Sequence changes in a nanobody designed against a flavin reductase domain protein

The target was an FMN-binding flavin reductase domain protein from the TACK group.

Target sequence: MRKLPISFFHLLSYPKNSILVTSEDREGRANAMAAAWHTPLSVNPPSYGVAISPKRATYKLIVESGRFGINFLPFELLDSLHTCGRTSFNELGEEKIRRAGINPIRGEFGAYILQEAYVSFECSLEDIVKVGDHDLFIGEVRSLYLRGELRGNIIDVERVKPILYMGEDHYVTVDSRSLRRGRILQGIH

Starting nanobody, numbered sequentially along the chain: QVQLQESGGGLVMTGGSLRLSCAVSGRTRFNFLIAWFRQAPGKEREFVSGMLWIVGTTYSADSVKDRFTISRDKTKNTVYLQMNSLKPEDTAVYYCAAGKRAGLEFLSPLGAYDYWGQGTQVTVSS

Modelled complex:
């Protein structure tokens, strides 16, 4: 066992699912930002959190519009997601979305979601919690969309592979053969 | 809970300037909106100028946008209204208000604001 610098902590917490957070400006132009720092926060009320830096265009876009989308893309669209993570709406405007080759559409709540996502949901912005160089955006989930079929009540990883971020522009996905149901361990007999 | 305390009101001559302050205290987890409203005798309360606190984006009523400026000091949790070129029709009680909504569309509607200060009187004399 060896000790590492604290600054490495987030890199060694990977792999994590990487998603696109969608937002819009005052003219209704769509933006998408890659994010690996996100999580469900509550089932009731249905709440989702995303850590966002004030340096990102998405920060102001979400505060001004009051809404955002969460979009889970299949691994085949890795480069589209990566492009969104490495370009800025402040510099490219609508060219960012075109370059990434993704297609925003309006959900029923009125936020943007992505046609290419296997799961999307729309959020209303409920709170921002100040933390440090990223702030936690807390959204209430207003809609939930699925493209494709579930296996029971979960994503069918034989049919769709997630984008899992490893850090330093590296990504992996899953081997569906590793899918198994957890079992409670039995005592020694 | 959010608490709001206005200060800086008073008597000023036409053409003069005044700076209102609103100290914001308490837990502000959902307070995305901060604004000034005013109410003249016999009139309804009207929007003057507002801000999305977190990002500093502002919006002002057309009647004052060339003369009044809303600003903030994040370290003091204070919002300001700089009022220049004051006119007798600017005479009113000025209220600071805070709301929990997000989005620019909620800056001007009165119903978007859940917390109100006690108000400060501004009187513009000839």
């Amino acid at each position: 066992m060896r000790k590492l610098p604290i600054s490495f902590f987030h890199l060694l917490s990977y792999p994590k699912n990487s998603i696109l957070v969608t937002s819009e400006d005052r003219e209704g132009r769509a933006n998408a930002m890659a994010a690996a720092w996100h999580t469900p926060l509550s089932v009731n009320p249905p709440s989702y959190g995303v850590a966002i830096s004030p340096k990102r265009a998405t920060y102001k876009l979400i505060v001004e519009s009051g809404r955002f989308g969460i979009n889970f893309l299949p691994f085949e669209l890795l480069d589209s997601l990566h492009t969104c993570g490495r370009t800025s709406f402040n510099e490219l405007g609508e060219e960012k979305i075109r370059r990434a080759g993704i297609n925003p559409i309006r959900g029923e709540f009125g936020a943007y979601i992505l046609q290419e996502a296997y799961v999307s949901f729309e959020c209303s912005l409920e709170d921002i919690v100040k933390v440090g160089d990223h702030d936690l955006f807390i959204g209430e989930v207003r809609s939930l969309y699925l493209r494709g079929e579930l296996r029971g009540n979960i994503i069918d990883v034989e049919r769709v592979k997630p984008i899992l971020y490893m850090g330093e522009d590296h990504y992996v996905t899953v081997d569906s053969r590793s899918l198994r149901r957890g079992r409670i361990l039995q005592g020694i007999h | 809970q959010v608490q709001l305390q206005e200060s800086g009101g008073g008597l000023v001559m036409t053409g003069g300037s005044l700076r209102l302050s609103c100290a914001v205290s308490g837990r502000t987890r959902f307070n995305f909106l901060i604004a000034w409203f005013r109410q003249a005798p016999g009139k309804e309360r009207e929007f003057v100028s507002g801000m999305l606190w977190i990002v500093g984006t502002t919006y002002s009523a057309d009647s004052v946008k060339d003369r009044f400026t809303i600003s903030r000091d994040k370290t003091k949790n204070t919002v300001y209204l700089q009022m220049n070129s004051l006119k007798p029709e600017d005479t009113a009680v000025y209220y600071c208000a805070a709301g929990k909504r997000a989005g620019l569309e909620f800056l001007s509607p009165l119903g978007a604001y859940d917390y109100w200060g006690q108000g400060t009187q501004v009187t513009v004399s000839s």

All structures and binding changes reported here came from computational predictions, not from measurements.

1. F30K, in CDR1, was predicted to weaken binding relative to the starting design. Binder Phe30 had only grazed target Asp127. Although lysine could in principle pair with that carboxylate, the variant could not be placed reliably on the target, leaving the cause unclear. The starting design remained the current lead.

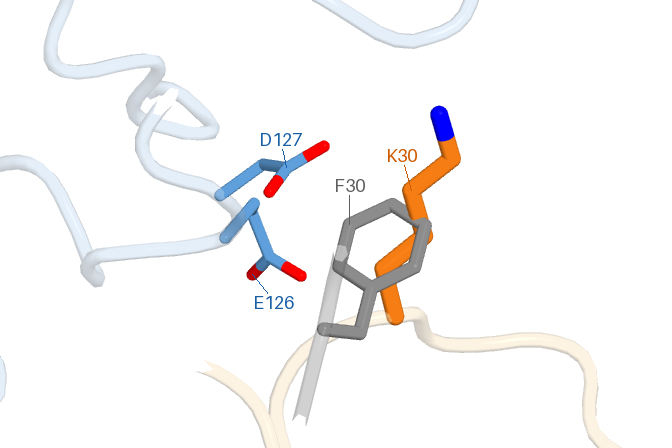
F30K near target Glu126 and Asp127, with the old side chain in gray, the new one in orange and target residues in blue. In every panel, a dashed line is a polar contact in that particular model; the discussion ignores those that don't recur across predictions.

2. With F30Y, T57K and G103H together, predicted affinity decreased sharply, and the changes were dropped. Binder Thr57 in CDR2 had hydrogen-bonded to target Glu64, while Gly103 in CDR3 had formed a backbone hydrogen bond with Val63 in the same target helix. Larger residues may have disturbed these close approaches, but the binding geometry was too uncertain to tell.

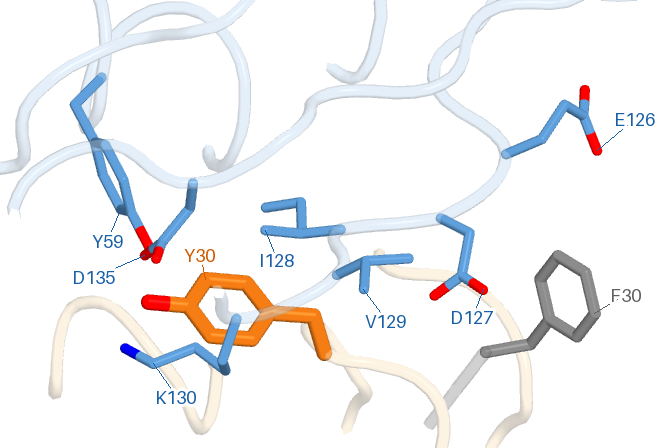
F30Y overlaid on the earlier design's pose, with target Tyr59, Glu126 to Lys130 and Asp135.

3. F30G combined with P109I was expected to reduce affinity greatly. Binder Phe30 had contributed little direct contact, and Pro109 in CDR3 had no persistent target partner. Introducing glycine and removing proline can both loosen a loop, but the contacts did not explain why no dependable pose emerged. The starting design was kept.

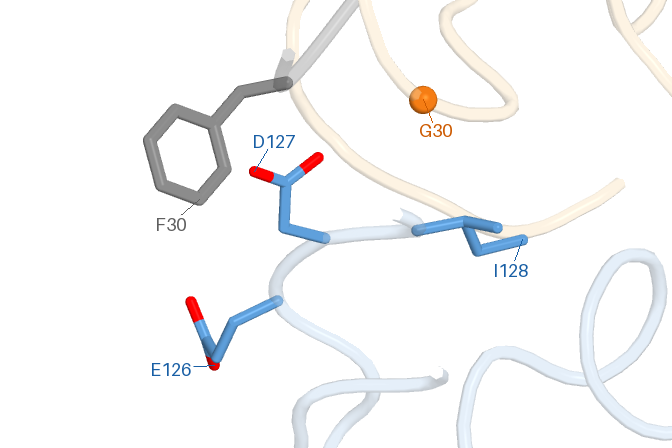
F30G overlaid on the earlier design's pose, with target Glu126, Asp127 and Ile128.

4. N31L, F32M and I54F were jointly computed to be favorable, and this variant became the current lead. In CDR2, Ile54 had rested against target Tyr59 and Ile128, whereas Phe54 reached Val63, Ile128 and Lys130. Its larger ring plausibly spanned the nonpolar surface between the target's helix and strand more fully. In CDR1, Met32 touched only target Asp127, where Phe32 had also met Leu125 and Ile128, and position 31 made no lasting contact before or after. The gain could not be assigned to one change.

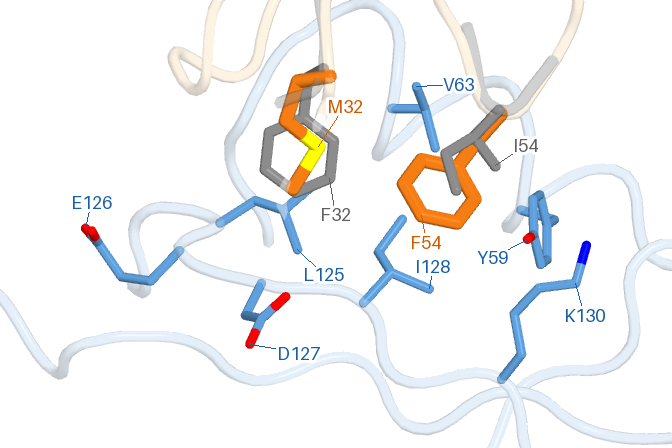
I54F and F32M with target Tyr59, Val63, Leu125 to Ile128 and Lys130.

5. F30G alone was predicted to strengthen binding substantially and was carried forward. The glancing contact of binder Phe30 gave way to a hydrogen bond from the Gly30 backbone to target Asp127. Glycine probably let CDR1 adopt a shape that presented its backbone to this residue. Since the same change was part of unfavorable variant 3, its benefit appeared to depend on the surrounding sequence.

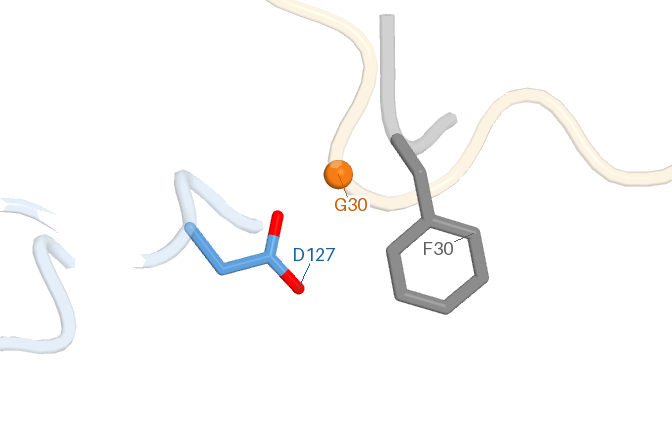
F30G beside target Asp127.

6. Reverting two positions with M32F and F54I caused a large decrease in predicted affinity, so the current lead stood. Binder Met32 had by then been contacting target Leu125 and Asp127, and Phe54 had covered Val63, Ile128 and Lys130. The variant had no well-defined pose. Like variant 3, it combined Gly30 with Phe32 and Ile54, suggesting that the glycine needed Met32, Phe54 or both.

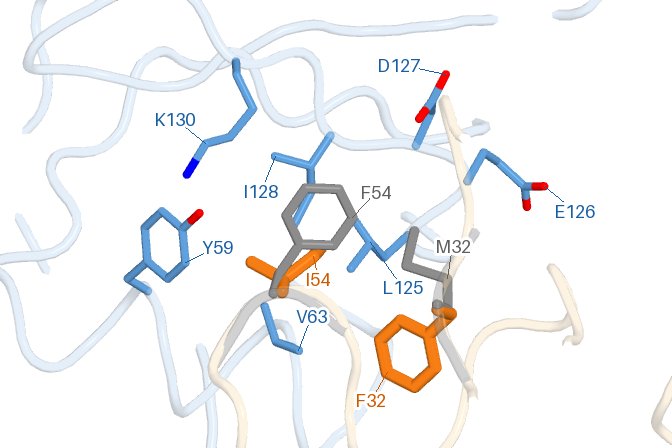
F54I and M32F overlaid on the earlier design's pose, with target Tyr59, Val63, Leu125 to Ile128 and Lys130.

7. The combination of R29N, L52A and F54M was computed to be unfavorable and was not retained. Binder Asn29 lost the salt bridge that Arg29 had made with target Asp127, and the Gly30 hydrogen bond also disappeared. Ala52 only brushed target Val63, where Leu52 had lain against Val63 and Glu64. Met54 kept target Val63 and Ile128 but missed Lys130. Any of these losses could have contributed.

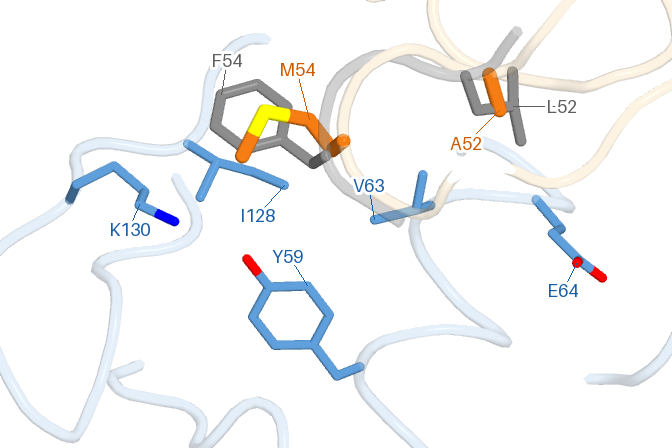
F54M and L52A with target Tyr59, Val63, Glu64, Ile128 and Lys130.

8. L52F was expected to reduce affinity, and leucine was kept. Binder Phe52 met the same target residues as Leu52, Val63 and Glu64. Elsewhere, the binder's own Tyr59 gained packing and a hydrogen bond with target Arg26, while binder Leu104 lost contact with that arginine. The bulkier ring may have rearranged the neighboring interface, with the new contacts failing to compensate.

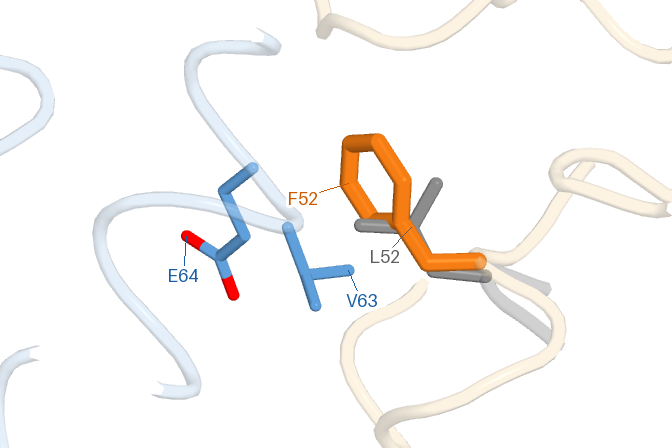
L52F beside target Val63 and Glu64.

9. Predicted affinity fell steeply with G30K and G103L, which were both discarded. Binder Gly30 had supplied the backbone hydrogen bond to target Asp127, and Gly103 had skimmed target Val63 to Gly66 at the end of the helix. Side chains might have crowded either site or restricted the backbone, although no trustworthy pose was available to show this.

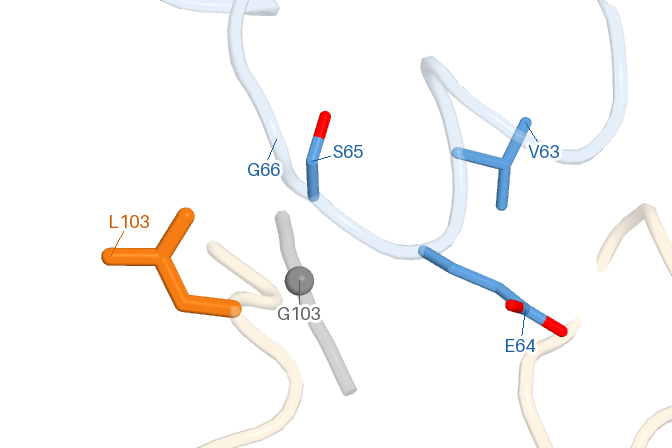
G103L overlaid on the earlier design's pose, with target Val63, Glu64, Ser65 and Gly66.

10. G30F, F54Y and L104R were predicted to weaken binding severely, leaving the current lead unchanged. They removed the binder's Gly30, added a hydroxyl to the ring facing target Val63 and Ile128, and replaced Leu104, which had contacted target Arg26 and Glu64. An arginine so near Arg26 could have been repelled, but the complex was poorly defined and the three effects were inseparable.

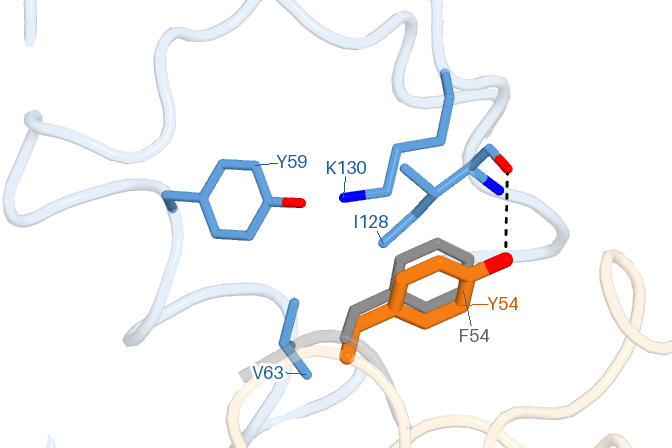
F54Y with target Tyr59, Val63, Ile128 and Lys130.

11. L52Y with L104D was computed to be strongly unfavorable and was set aside. Both binder leucines had leaned on target Glu64, and Leu104 had also formed a backbone hydrogen bond with it. Tyr52 may have been too bulky, as suspected for Phe52, while Asp104 exchanged nonpolar surface for a negative charge near the glutamate. Without a convincing pose, both explanations remained tentative.

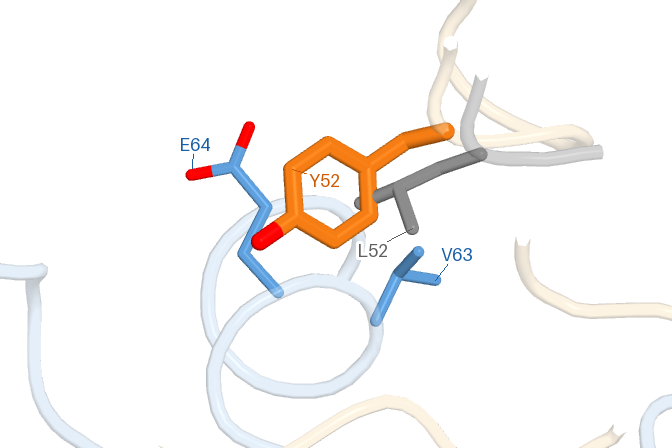
L52Y beside target Val63 and Glu64.

12. R29Y, L52I and L104F together lowered predicted affinity, and none was adopted. Binder Tyr29 lay against target Asp127 but could not form a salt bridge. Ile52 retained target Glu64 and lost Val63. Phe104 kept the contact with target Arg26 and the backbone bond to Glu64, but no longer nestled against the glutamate. Each position thus gave up an interaction despite remaining at the interface.

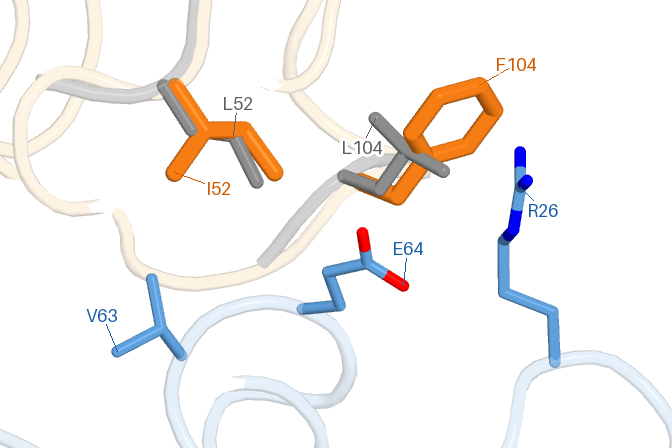
L104F and L52I with target Arg26, Val63 and Glu64.

13. L104Y and P109I were expected to enhance affinity, and the variant became the current lead. Binder Tyr104 preserved the packing of Leu104 against target Arg26 and Glu64, as well as the backbone bond to Glu64, and added a hydrogen bond to Arg26. A ring bearing a polar hydroxyl plausibly suited this charged, long-chained pair. Position 109 stayed out of regular contact, making tyrosine the likelier source of the gain, though it was not tested alone.

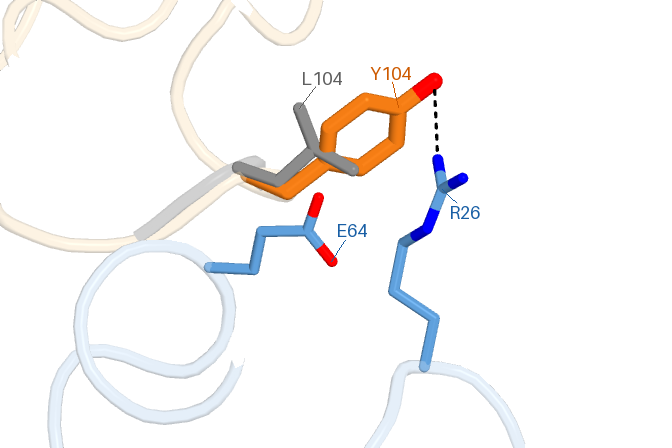
L104Y with target Arg26 and Glu64.

14. F54L with A102S was predicted to weaken binding markedly and was not kept. Of the three target partners of binder Phe54, Leu54 retained only Ile128, and the Gly30 hydrogen bond to target Asp127 was lost. In CDR3, Ser102 maintained the contact of Ala102 with target Leu125 and added a hydrogen bond to its backbone. That extra bond apparently could not offset the losses.

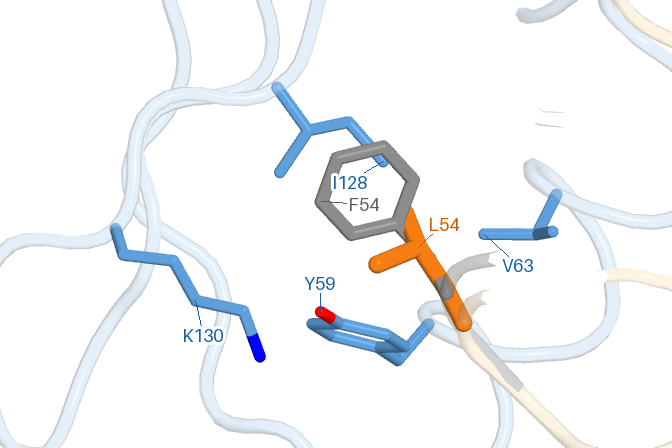
F54L with target Tyr59, Val63, Ile128 and Lys130.

15. A large drop in predicted affinity followed F54D and G103N, and the current lead was retained. Binder Asp54 might have paired with target Lys130, but it also put a charge where the ring had covered nonpolar Val63 and Ile128. Asn103 added bulk beside the end of the target helix. The variant's position on the target was unresolved, so neither effect could be confirmed.

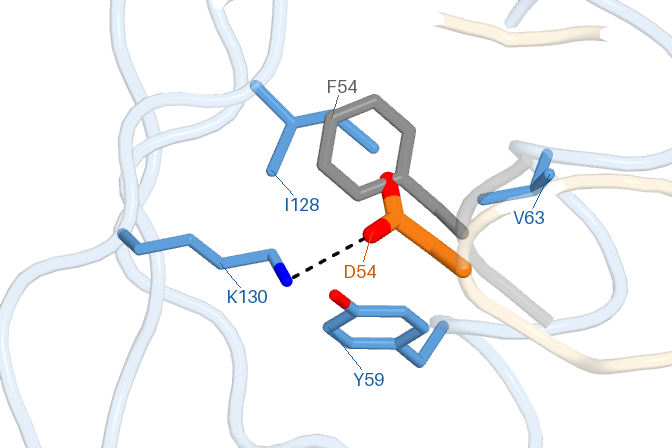
F54D with target Tyr59, Val63, Ile128 and Lys130.

16. R29L and G103T were together expected to reduce affinity considerably and were dropped. Binder Leu29 lacked the charge with which Arg29 had engaged target Asp127, and Thr103 placed a branched side chain near target Val63 to Gly66. As with every replacement of Gly103, no reliable pose was obtained, although another change had always been present.

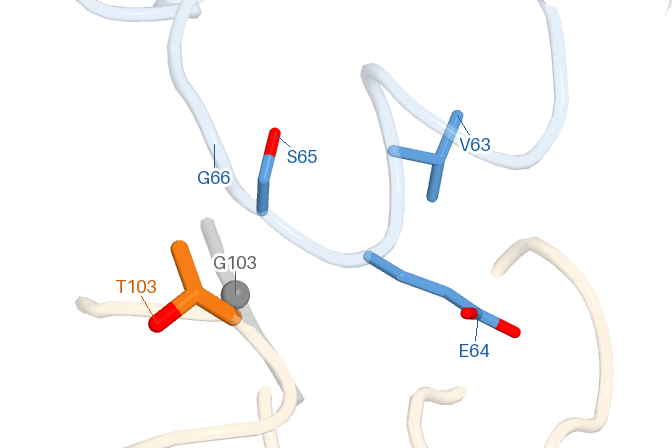
G103T overlaid on the earlier design's pose, with target Val63, Glu64, Ser65 and Gly66.

17. F54I with Y104A was computed to be highly unfavorable, and the current lead again stood. Binder Ile54 contacted Tyr59 and Val63 on the target helix but missed Ile128 and Lys130 on the strand. Ala104 kept only the backbone bond to target Glu64, and binder Leu52 lost target Val63. Shrinking both aromatic residues probably left too little of the target surface covered.

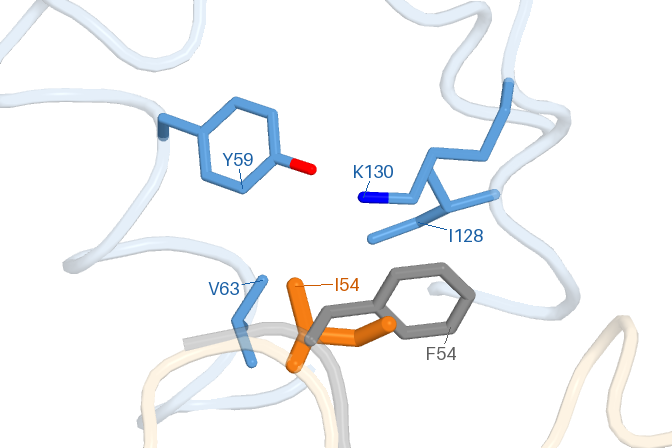
F54I with target Tyr59, Val63, Ile128 and Lys130.

18. With F54I, Y104L and I109P, predicted affinity decreased greatly, and the changes were not adopted. Binder Ile54 touched only target Ile128, and the Gly30 hydrogen bond vanished. Leu104 lost the hydrogen bond to target Arg26 and the packing against Glu64, while Pro109 remained uninvolved. This sequence differed from variant 5 only at position 54, where isoleucine again failed to span helix and strand, supporting a role for the phenylalanine ring.

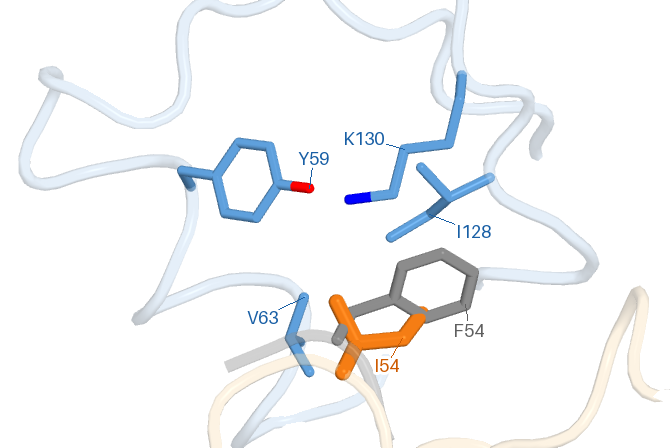
F54I with target Tyr59, Val63, Ile128 and Lys130.

Variant 13 was the best design overall, carrying F30G, N31L, F32M, I54F, L104Y and P109I. Its interface was modelled with confidence, and its predicted affinity was far higher than that of the starting design.

Final sequence: QVQLQESGGGLVMTGGSLRLSCAVSGRTRGLMLIAWFRQAPGKEREFVSGMLWFVGTTYSADSVKDRFTISRDKTKNTVYLQMNSLKPEDTAVYYCAAGKRAGYEFLSILGAYDYWGQGTQVTVSS

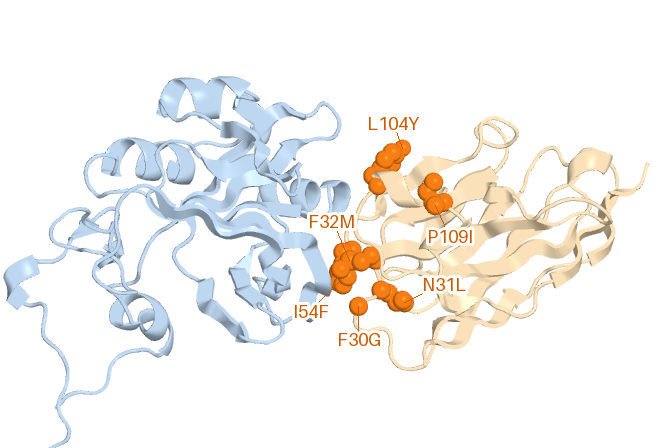
The final complex, with the target in pale blue, the binder in pale orange and side chains that differ from the start as orange spheres.

The predictions favored a binder that engaged the target's helix, the neighboring strand and Arg26 together. On the strand, target Asp127 was best served by a positive side chain at binder position 29 and the backbone of Gly30, with Met32 and Ala102 covering target Leu125. Glycine helped only in designs carrying Met32 and Phe54. That nonpolar ring bridged target Val63, Ile128 and Lys130, which none of the aliphatic replacements or methionine fully achieved.

Along the helix, the predictions favored medium-sized nonpolar residues, with binder Leu52 against target Val63 and Glu64, and Val55 against target Tyr59, Lys60 and Val63. Binder Thr57 supplied a hydrogen bond to target Glu64. At binder position 104, tyrosine combined packing with hydrogen bonds to target Arg26 and the Glu64 backbone.

Aromatic residues at binder position 52, loss of the charge at 29, charged or smaller residues at 54 and 104, and any side chain at 103 all accompanied weaker predicted binding. Most were tested only in combination, so they marked choices to treat with caution rather than individually established penalties.